# Designing a minibinder for a pentapeptide repeat protein

The target is a pentapeptide repeat-containing protein from Leucobacter sp. OH1287.

Target sequence, possibly a single domain: MSMEKLTRSQVKYMVARARSEKRLVLFQDVDLSGVNLENLDLRKVTFRRVKLYDTVFNRSDLRNATFMDCDLTRANFSFVDARNIHIRWCVFDPERWRVSDTCRLGSCER

Starting binder sequence: QSAKVKFSFTLTEEQANGGMTLEEAYIAALANMVLELAGKKKIKVTGKKAFKAAKKAVKKELKKEGKNAKKKLKKEGYSDEEIDELFKILMQ

Backbone model:
Amino acid sequence: MSMEKLTRSQVKYMVARARSEKRLVLFQDVDLSGVNLENLDLRKVTFRRVKLYDTVFNRSDLRNATFMDCDLTRANFSFVDARNIHIRWCVFDPERWRVSDTCRLGSCER
Amino acid sequence: QSAKVKFSFTLTEEQANGGMTLEEAYIAALANMVLELAGKKKIKVTGKKAFKAAKKAVKKELKKEGKNAKKKLKKEGYSDEEIDELFKILMQ
């Protein structure tokens, strides 16, 4: 299935708009592969059936975010706040995951 | 793309308050999967102490019956490369 590709700016706009309208921030059936999503407030964002191959979340706030049925191959989660993150039926590259060994959680001191 | 195994886990607030990172929650879920495949009981991982216990238990199982664990992981759909990486992660 061909998915719409979104940019960092489009993601920021959609997040801000959904929040201003007090709606669920939902990305569904879109392609975010290789997109830089560093240093963003992504709290309570839901990604459903999103291509996240090589996507960079470094230093973002992902508290209470949900990833459902996503391709997280080579996705980078270094230094994220991931409290109550829900990752469900996502495709992983185990080698890639272990590079995320430092945490910026409010209760985490590494 | 090679067959990649879908996986599910959560970093709960309890785990985070217990000092666990996202990577540790992932590793704990992997460790419990291997223990379950080996016929062992899962370990409830709510903090650093329980995480270390789960890692110790899976390391013991892999040293004892690593060849059998690899066979079972292949039956679950993991490639040889994925299994080698999982062993690296769990044996650290």

Nothing here is measured in a laboratory: all structures and effects on binding are computed predictions.

## The binder's first strand and first two helices

Problem: What would you expect from changing binder lysine 6 to tryptophan, in the first strand?

Solution: Expect weaker binding. Lys6 forms a salt bridge with target Asp69 and rests against target Trp89, whereas the mutant has no reliable bound position. Trading a flexible, positive side chain for a bulky ring may suit neither neighbour.

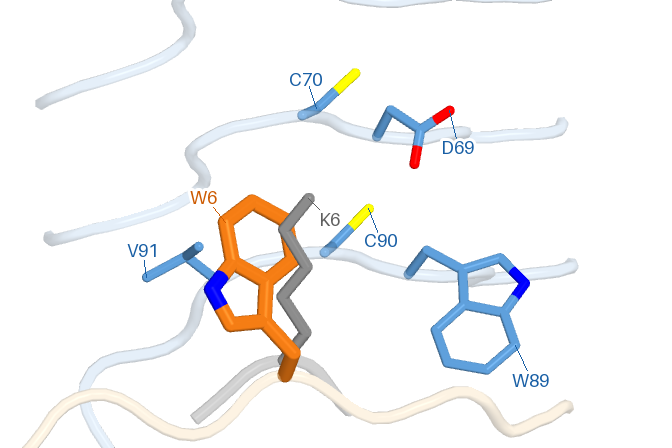
Binder lysine 6 to tryptophan, with the old side chain gray, the new one orange, and target residues including Asp69 and Trp89 blue. Here and below, any dashes link polar atoms that lie close in one sampled model; some don't hold up in repeat predictions, and the text doesn't count them.

Problem: Could changing glutamate 13 to lysine, in the first helix, give the binder a tighter hold?

Solution: No, the predicted hold is looser. Glu13 hydrogen bonds to target Asn84, but the mutant cannot be placed with confidence. One possible cause is repulsion between the new lysine and nearby target Arg83.

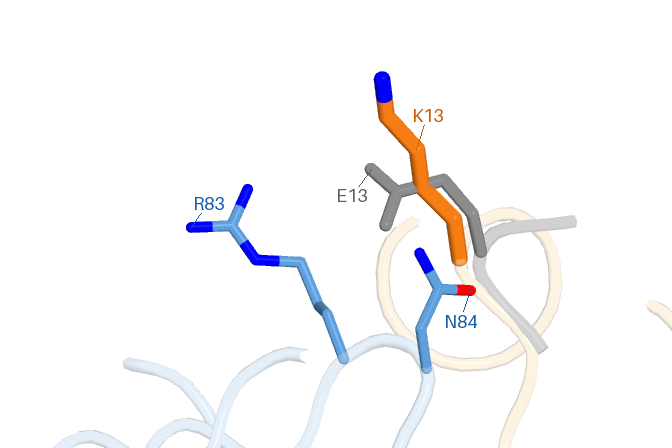
Binder glutamate 13 to lysine, with target Arg83 and Asn84.

Problem: Say whether changing tyrosine 26 to arginine, in the binder's second helix, hurts or helps binding.

Solution: It hurts predicted binding. Tyr26 lies against target Phe92 and Trp97, and with arginine the binding arrangement becomes uncertain. Those two aromatic rings probably favor another broad ring over a charged group that needs water around it.

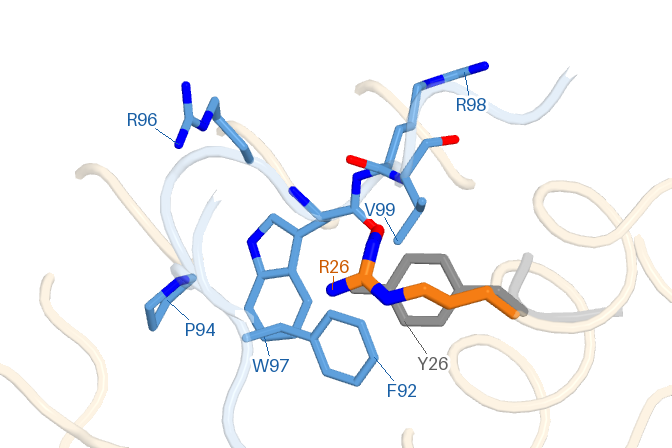
Binder tyrosine 26 to arginine, with target Phe92, Pro94 and Trp97.

Problem: Does changing binder leucine 22 to phenylalanine, in the same helix, weaken or strengthen binding?

Solution: It weakens computed binding. Leu22 nestles among target Phe77, Ala82 and Trp97, while the mutant yields no convincing complex. Both side chains are hydrophobic, so the difficulty is probably the ring's size or shape.

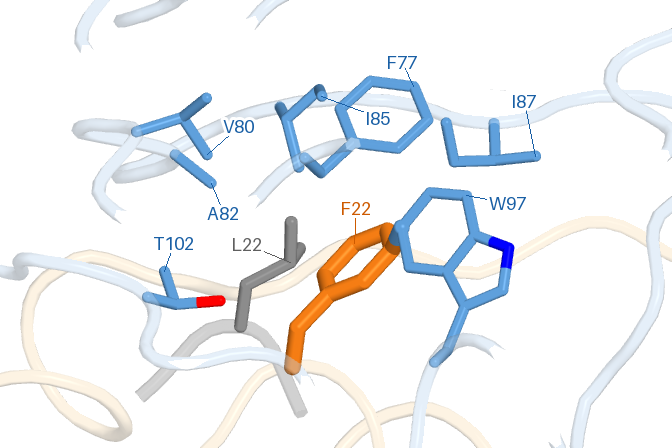
Binder leucine 22 to phenylalanine, with target Phe77, Ala82 and Trp97.

Problem: Will changing threonine 21 to isoleucine, in the loop before that helix, let the binder engage more strongly?

Solution: No, it is predicted to engage about as strongly. Thr21 has no consistent partner, and Ile21 reaches target Ser100. However, binder Ala16 loses touch with target Arg83, as does binder Glu85 with target Pro94, perhaps cancelling the gain. The starting sequence remains the best design so far.

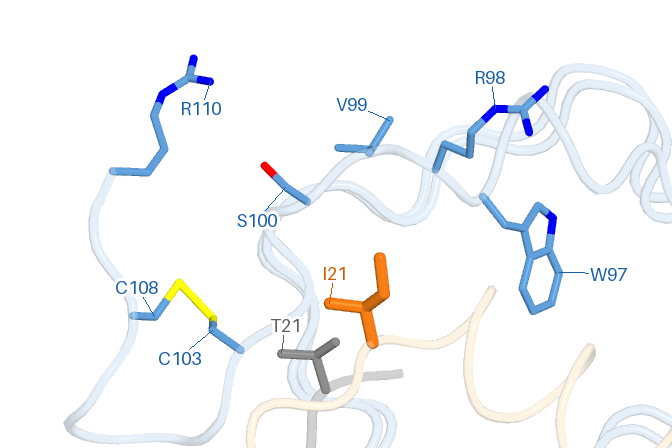
Binder threonine 21 to isoleucine, with target Val99 and Ser100.

## The fourth helix and the middle of the interface

Problem: What would you expect from changing glutamate 85 to serine, in the binder's fourth helix?

Solution: Expect stronger binding. Glu85 touches target Pro94 and Glu95, bringing two negative charges close together. Ser85 keeps the contact with Glu95 and hydrogen bonds to it, apparently replacing repulsion with attraction. This mutant becomes the best design so far.

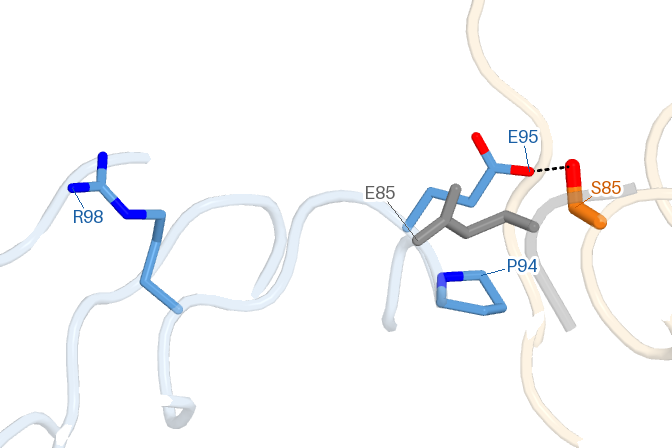
Binder glutamate 85 to serine, with target Pro94, Glu95 and Arg98.

Problem: Could changing threonine 10 to histidine, in the first strand, tighten the binder's hold?

Solution: No, the modelled hold stays similar. Thr10 hydrogen bonds to target His86 and the backbone of target Ile85. His10 touches and hydrogen bonds to target Asn84 and His86. This looks like an even exchange of polar contacts, and threonine stays.

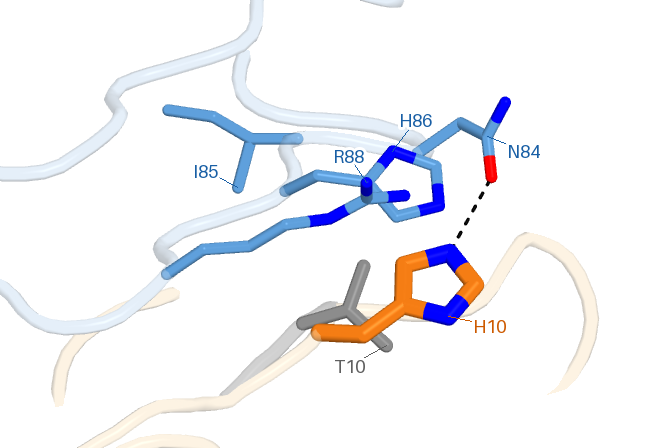
Binder threonine 10 to histidine, with target Asn84, Ile85 and His86.

Problem: Say whether changing alanine 16 to leucine, in the binder's first helix, hurts or helps.

Solution: It hurts, according to the prediction. Both residues sit against target Arg83, so the contacts do not explain the loss. There may simply be little room for a larger side chain.

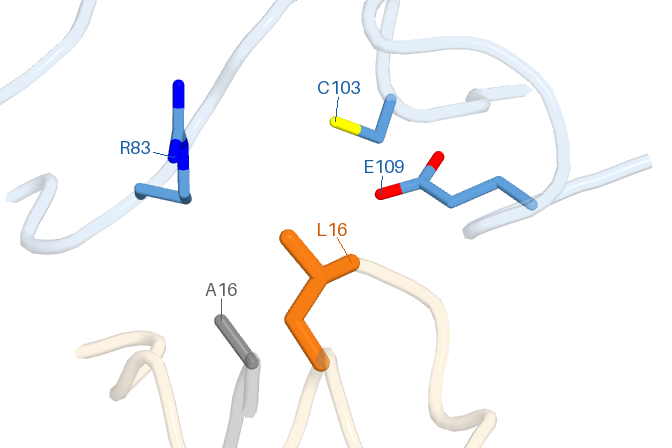
Binder alanine 16 to leucine, with target Arg83, Cys103 and Glu109.

Problem: Does changing serine 8 to isoleucine, midway along the binder's first strand, weaken or strengthen binding?

Solution: It greatly weakens predicted binding. Ser8 touches target Arg88 and hydrogen bonds to the backbone of target Trp89; the mutant has no dependable placement. Isoleucine lacks serine's hydroxyl, and its branched bulk may also crowd the paired strands.

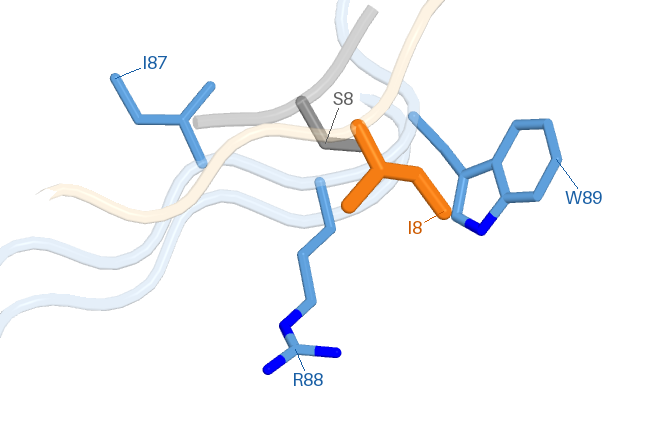
Binder serine 8 to isoleucine, with target Ile87, Arg88 and Trp89.

Problem: Will changing leucine 22 to lysine, in the second helix, let the binder engage more strongly?

Solution: No, far less strongly in the prediction. Leucine's fit against target Phe77, Ala82 and Trp97 gives way to an uncertain complex. Burying a charge there is probably costly. Together with the phenylalanine mutant, this suggests a site that selects for both hydrophobicity and shape.

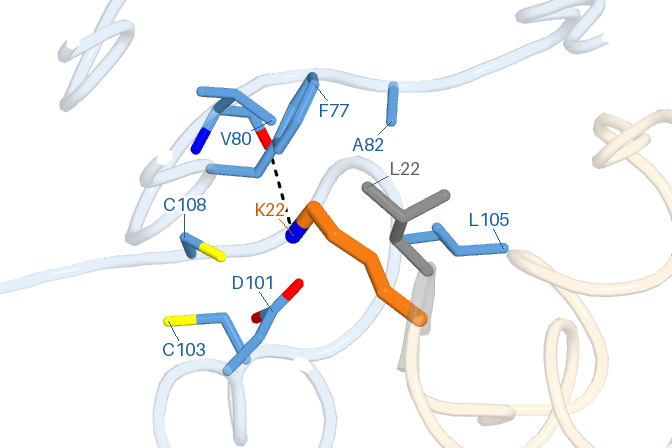
Binder leucine 22 to lysine, with target Phe77, Val80 and Ala82.

Problem: What would you expect from changing isoleucine 89 to valine, in the binder's fourth helix?

Solution: Expect stronger binding. Either residue contacts target Pro94 and Glu95, but in the mutant, binder Lys88 also reaches Glu95. A side chain one carbon smaller may let the helix settle more comfortably. Val89 joins Ser85 in the best design so far.

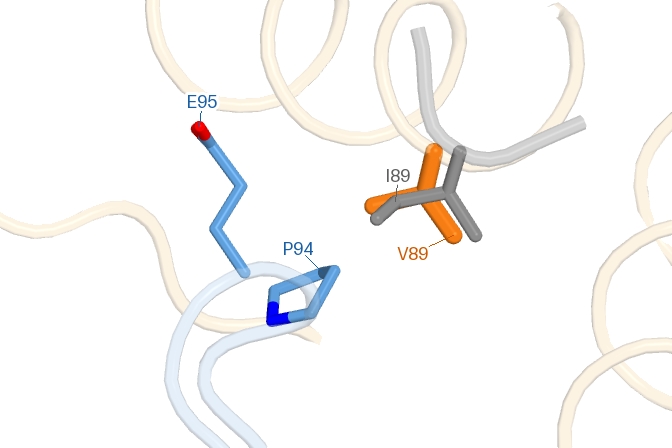
Binder isoleucine 89 to valine, with target Pro94 and Glu95.

## The first helix and the adjoining strand

Problem: Could changing glutamate 13 to glutamine and alanine 16 to proline, both in the first helix, tighten the binder's hold?

Solution: No, the predicted hold is much looser. Both original residues touch target Arg83, and Ala16 makes a backbone hydrogen bond to target Arg104. The mutant's position on the target is unclear. Proline may disrupt the helix, and losing the negative charge may matter too, but the edits cannot be judged separately.

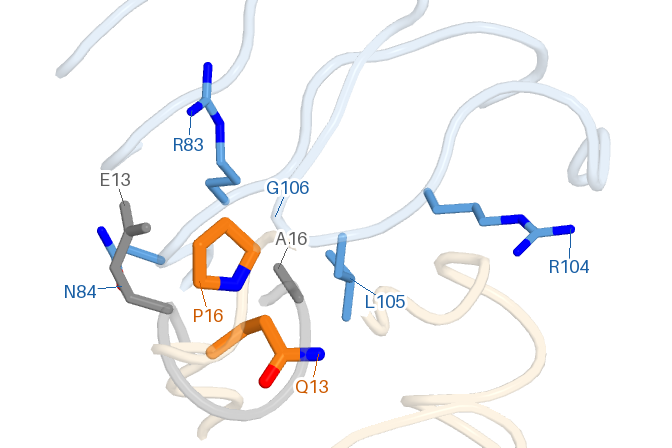
Binder glutamate 13 to glutamine and alanine 16 to proline, with target Arg83, Asn84 and Arg104.

Problem: Say whether changing phenylalanine 7 to valine in the binder's strand, together with alanine 16 to serine in its first helix, hurts or helps.

Solution: The pair helps predicted binding. Like Phe7, Val7 forms backbone hydrogen bonds with target Trp89 and Cys90 and meets target Phe92. Ser16 only grazes target Arg83 and lacks alanine's backbone bond to target Arg104, while binder Lys6 loses a contact with target Val91. These contacts do not account for the gain, and neither edit can be credited alone. Both are carried forward.

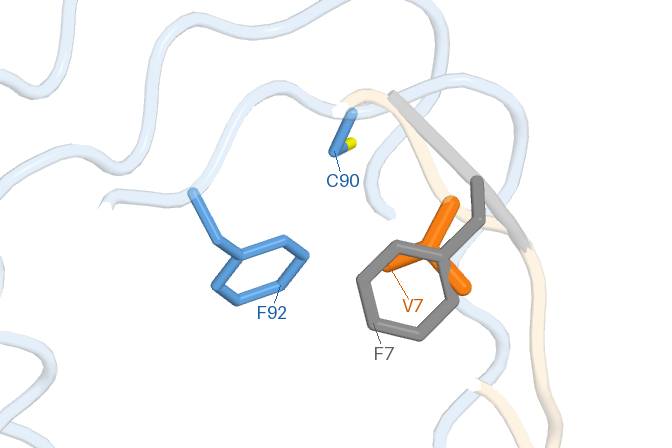
Binder phenylalanine 7 to valine, with target Cys90 and Phe92.

## Along the paired strands

Problem: Does changing binder threonine 10 to glutamate weaken or strengthen binding?

Solution: Neither; computed binding is steady. In the best design so far, Thr10 leans on target His86. Glu10 does so too and adds a hydrogen bond, which may be worth little in competition with water. The edit is not kept.

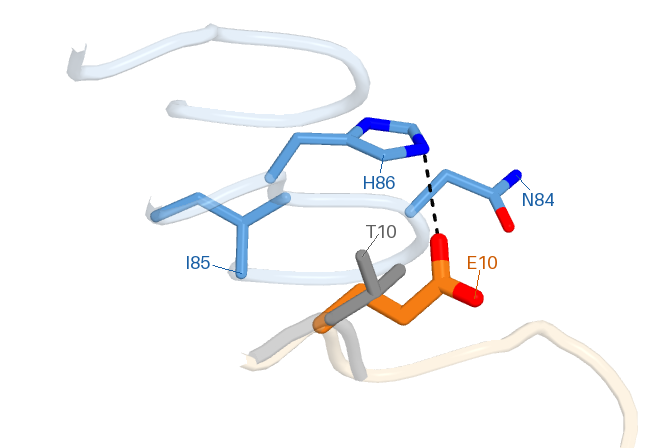
Binder threonine 10 to glutamate, with target Asn84, Ile85 and His86.

Problem: Will changing valine 5 to serine and leucine 11 to serine, at opposite ends of the strand, let the binder engage more strongly?

Solution: No, it is predicted to engage far less strongly. Val5 pairs with the backbone of target Phe92 and touches target Pro94; Leu11 pairs with target Asn84 and Ile85 and touches target Ala82. The mutant gives no trustworthy complex. Serine offers less hydrophobic surface and favors strands less, so either end, or both, may loosen.

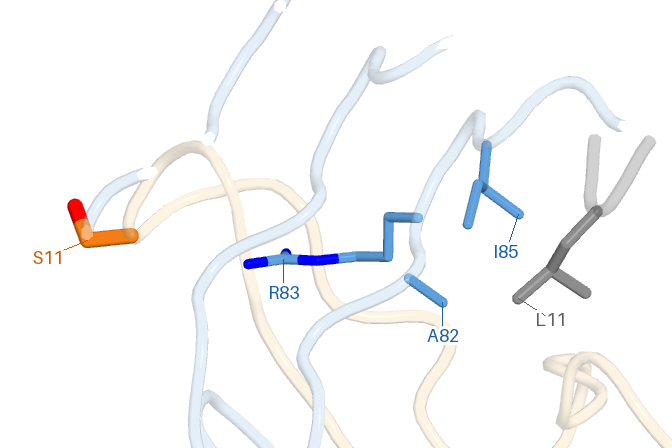
Binder leucine 11 to serine, with the mutant overlaid on the earlier design's pose beside target Ala82, Arg83 and Ile85.

Problem: What would you expect from changing binder lysine 6 to arginine?

Solution: Expect roughly unchanged binding. At this stage Lys6 only rests against target Trp89. Arg6 adds a hydrogen bond to that residue's backbone and a salt bridge with target Asp69, without evident benefit. Either flexible, positive residue seems acceptable where tryptophan is not, and lysine stays.

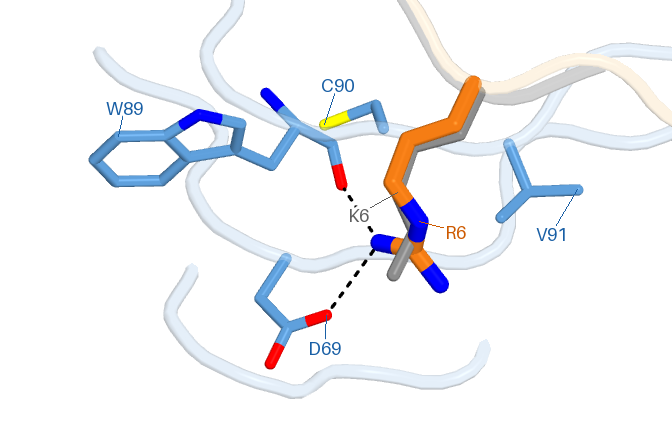
Binder lysine 6 to arginine, with target Asp69 and Trp89.

Problem: Could changing leucine 11 to tyrosine give the binder a tighter hold?

Solution: Yes, the modelled hold is tighter. Tyr11 preserves the backbone pairing with target Asn84 and Ile85 and covers target Arg83 as well as Ala82. Binder Glu13 also gains a salt bridge with Arg83, suggesting that the ring helps position the arginine. The best design so far now includes Tyr11.

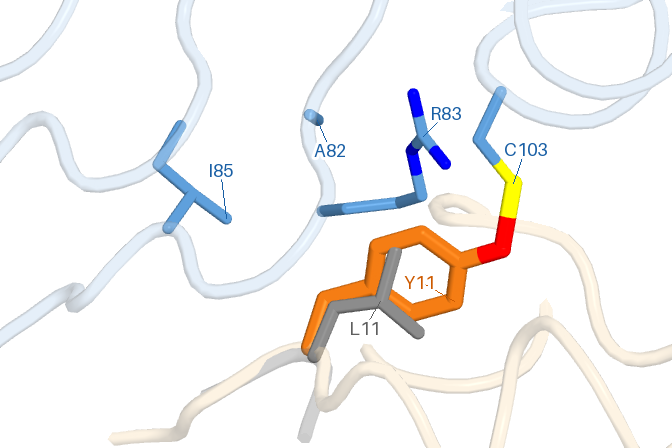
Binder leucine 11 to tyrosine, with target Ala82, Arg83 and Ile85.

Problem: Say whether changing binder lysine 4 to glutamate and valine 5 to tryptophan, where a loop enters the strand, hurts or helps.

Solution: The pair hurts predicted binding. Position 4 still touches target Val91, and position 5 still pairs with target Phe92 and meets target Pro94. Binder Lys88, however, loses contact with target Glu95. The large ring might nudge the fourth helix, though the charge reversal could also be responsible. Neither edit is kept.

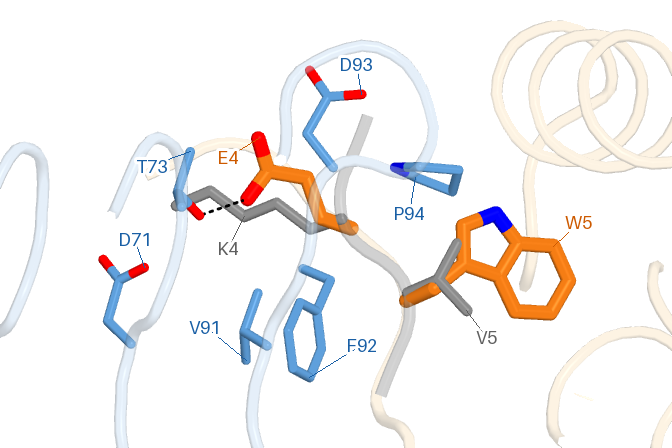
Binder lysine 4 to glutamate and valine 5 to tryptophan, with target Val91, Phe92 and Pro94.

Problem: Does changing binder valine 7 to leucine weaken or strengthen binding?

Solution: Neither; predicted binding holds steady. Leu7 retains the backbone bonds to target Trp89 and Cys90 and the contact with target Phe92, while binder Lys4 newly touches target Thr73. This position seems to accept more than one hydrophobic shape, and valine stays.

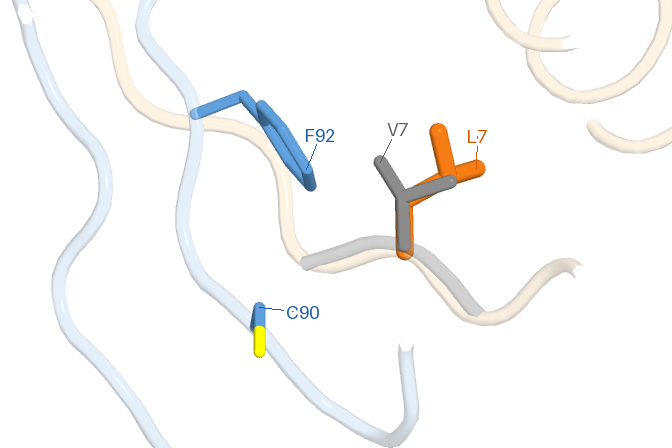
Binder valine 7 to leucine, with target Cys90 and Phe92.

## The whole interface

The best design overall combines phenylalanine 7 to valine, leucine 11 to tyrosine, alanine 16 to serine, glutamate 85 to serine and isoleucine 89 to valine. It is predicted to bind far better than the start, with a confidently modelled interface.

Final binder sequence: QSAKVKVSFTYTEEQSNGGMTLEEAYIAALANMVLELAGKKKIKVTGKKAFKAAKKAVKKELKKEGKNAKKKLKKEGYSDEEIDSLFKVLMQ

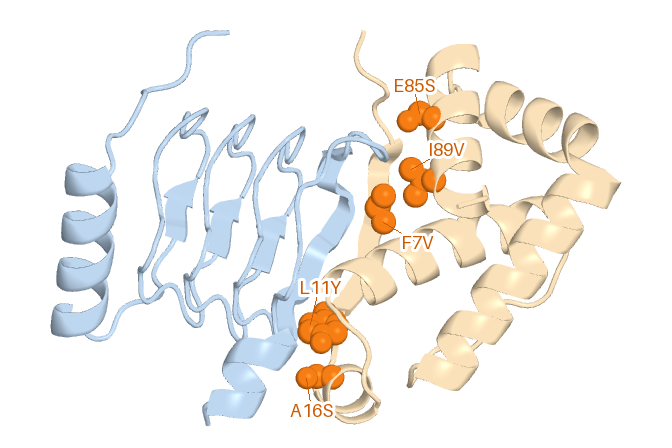
The final complex, with the target pale blue, the binder pale orange, and side chains that differ from the start as orange spheres.

The predictions favor a binder whose residues 5 to 11 pair, backbone to backbone, with the target between Asn84 and Phe92. Binder Val5, Val7 and Phe9 supply hydrophobic packing, Ser8 offers a small hydrogen-bonding side chain, and Tyr11 covers target Ala82 and Arg83. Binder position 6 accepts lysine or arginine, and position 10 tolerates several polar residues.

On the binder's helices, the predictions favor glutamate at 13 and a small residue at 16 beside target Arg83, with leucine at 22 and tyrosine at 26 against the aromatic surface around target Trp97. Near target Pro94 and Glu95, they prefer serine at binder position 85 and valine at 89, with binder Lys88 forming a salt bridge to Glu95.

The changes to avoid, by these predictions, are added bulk at binder positions 8, 16 and 22, tryptophan at 6, positive charge at 13, 22 or 26, serine at both ends of the strand together, and a negative charge facing target Glu95.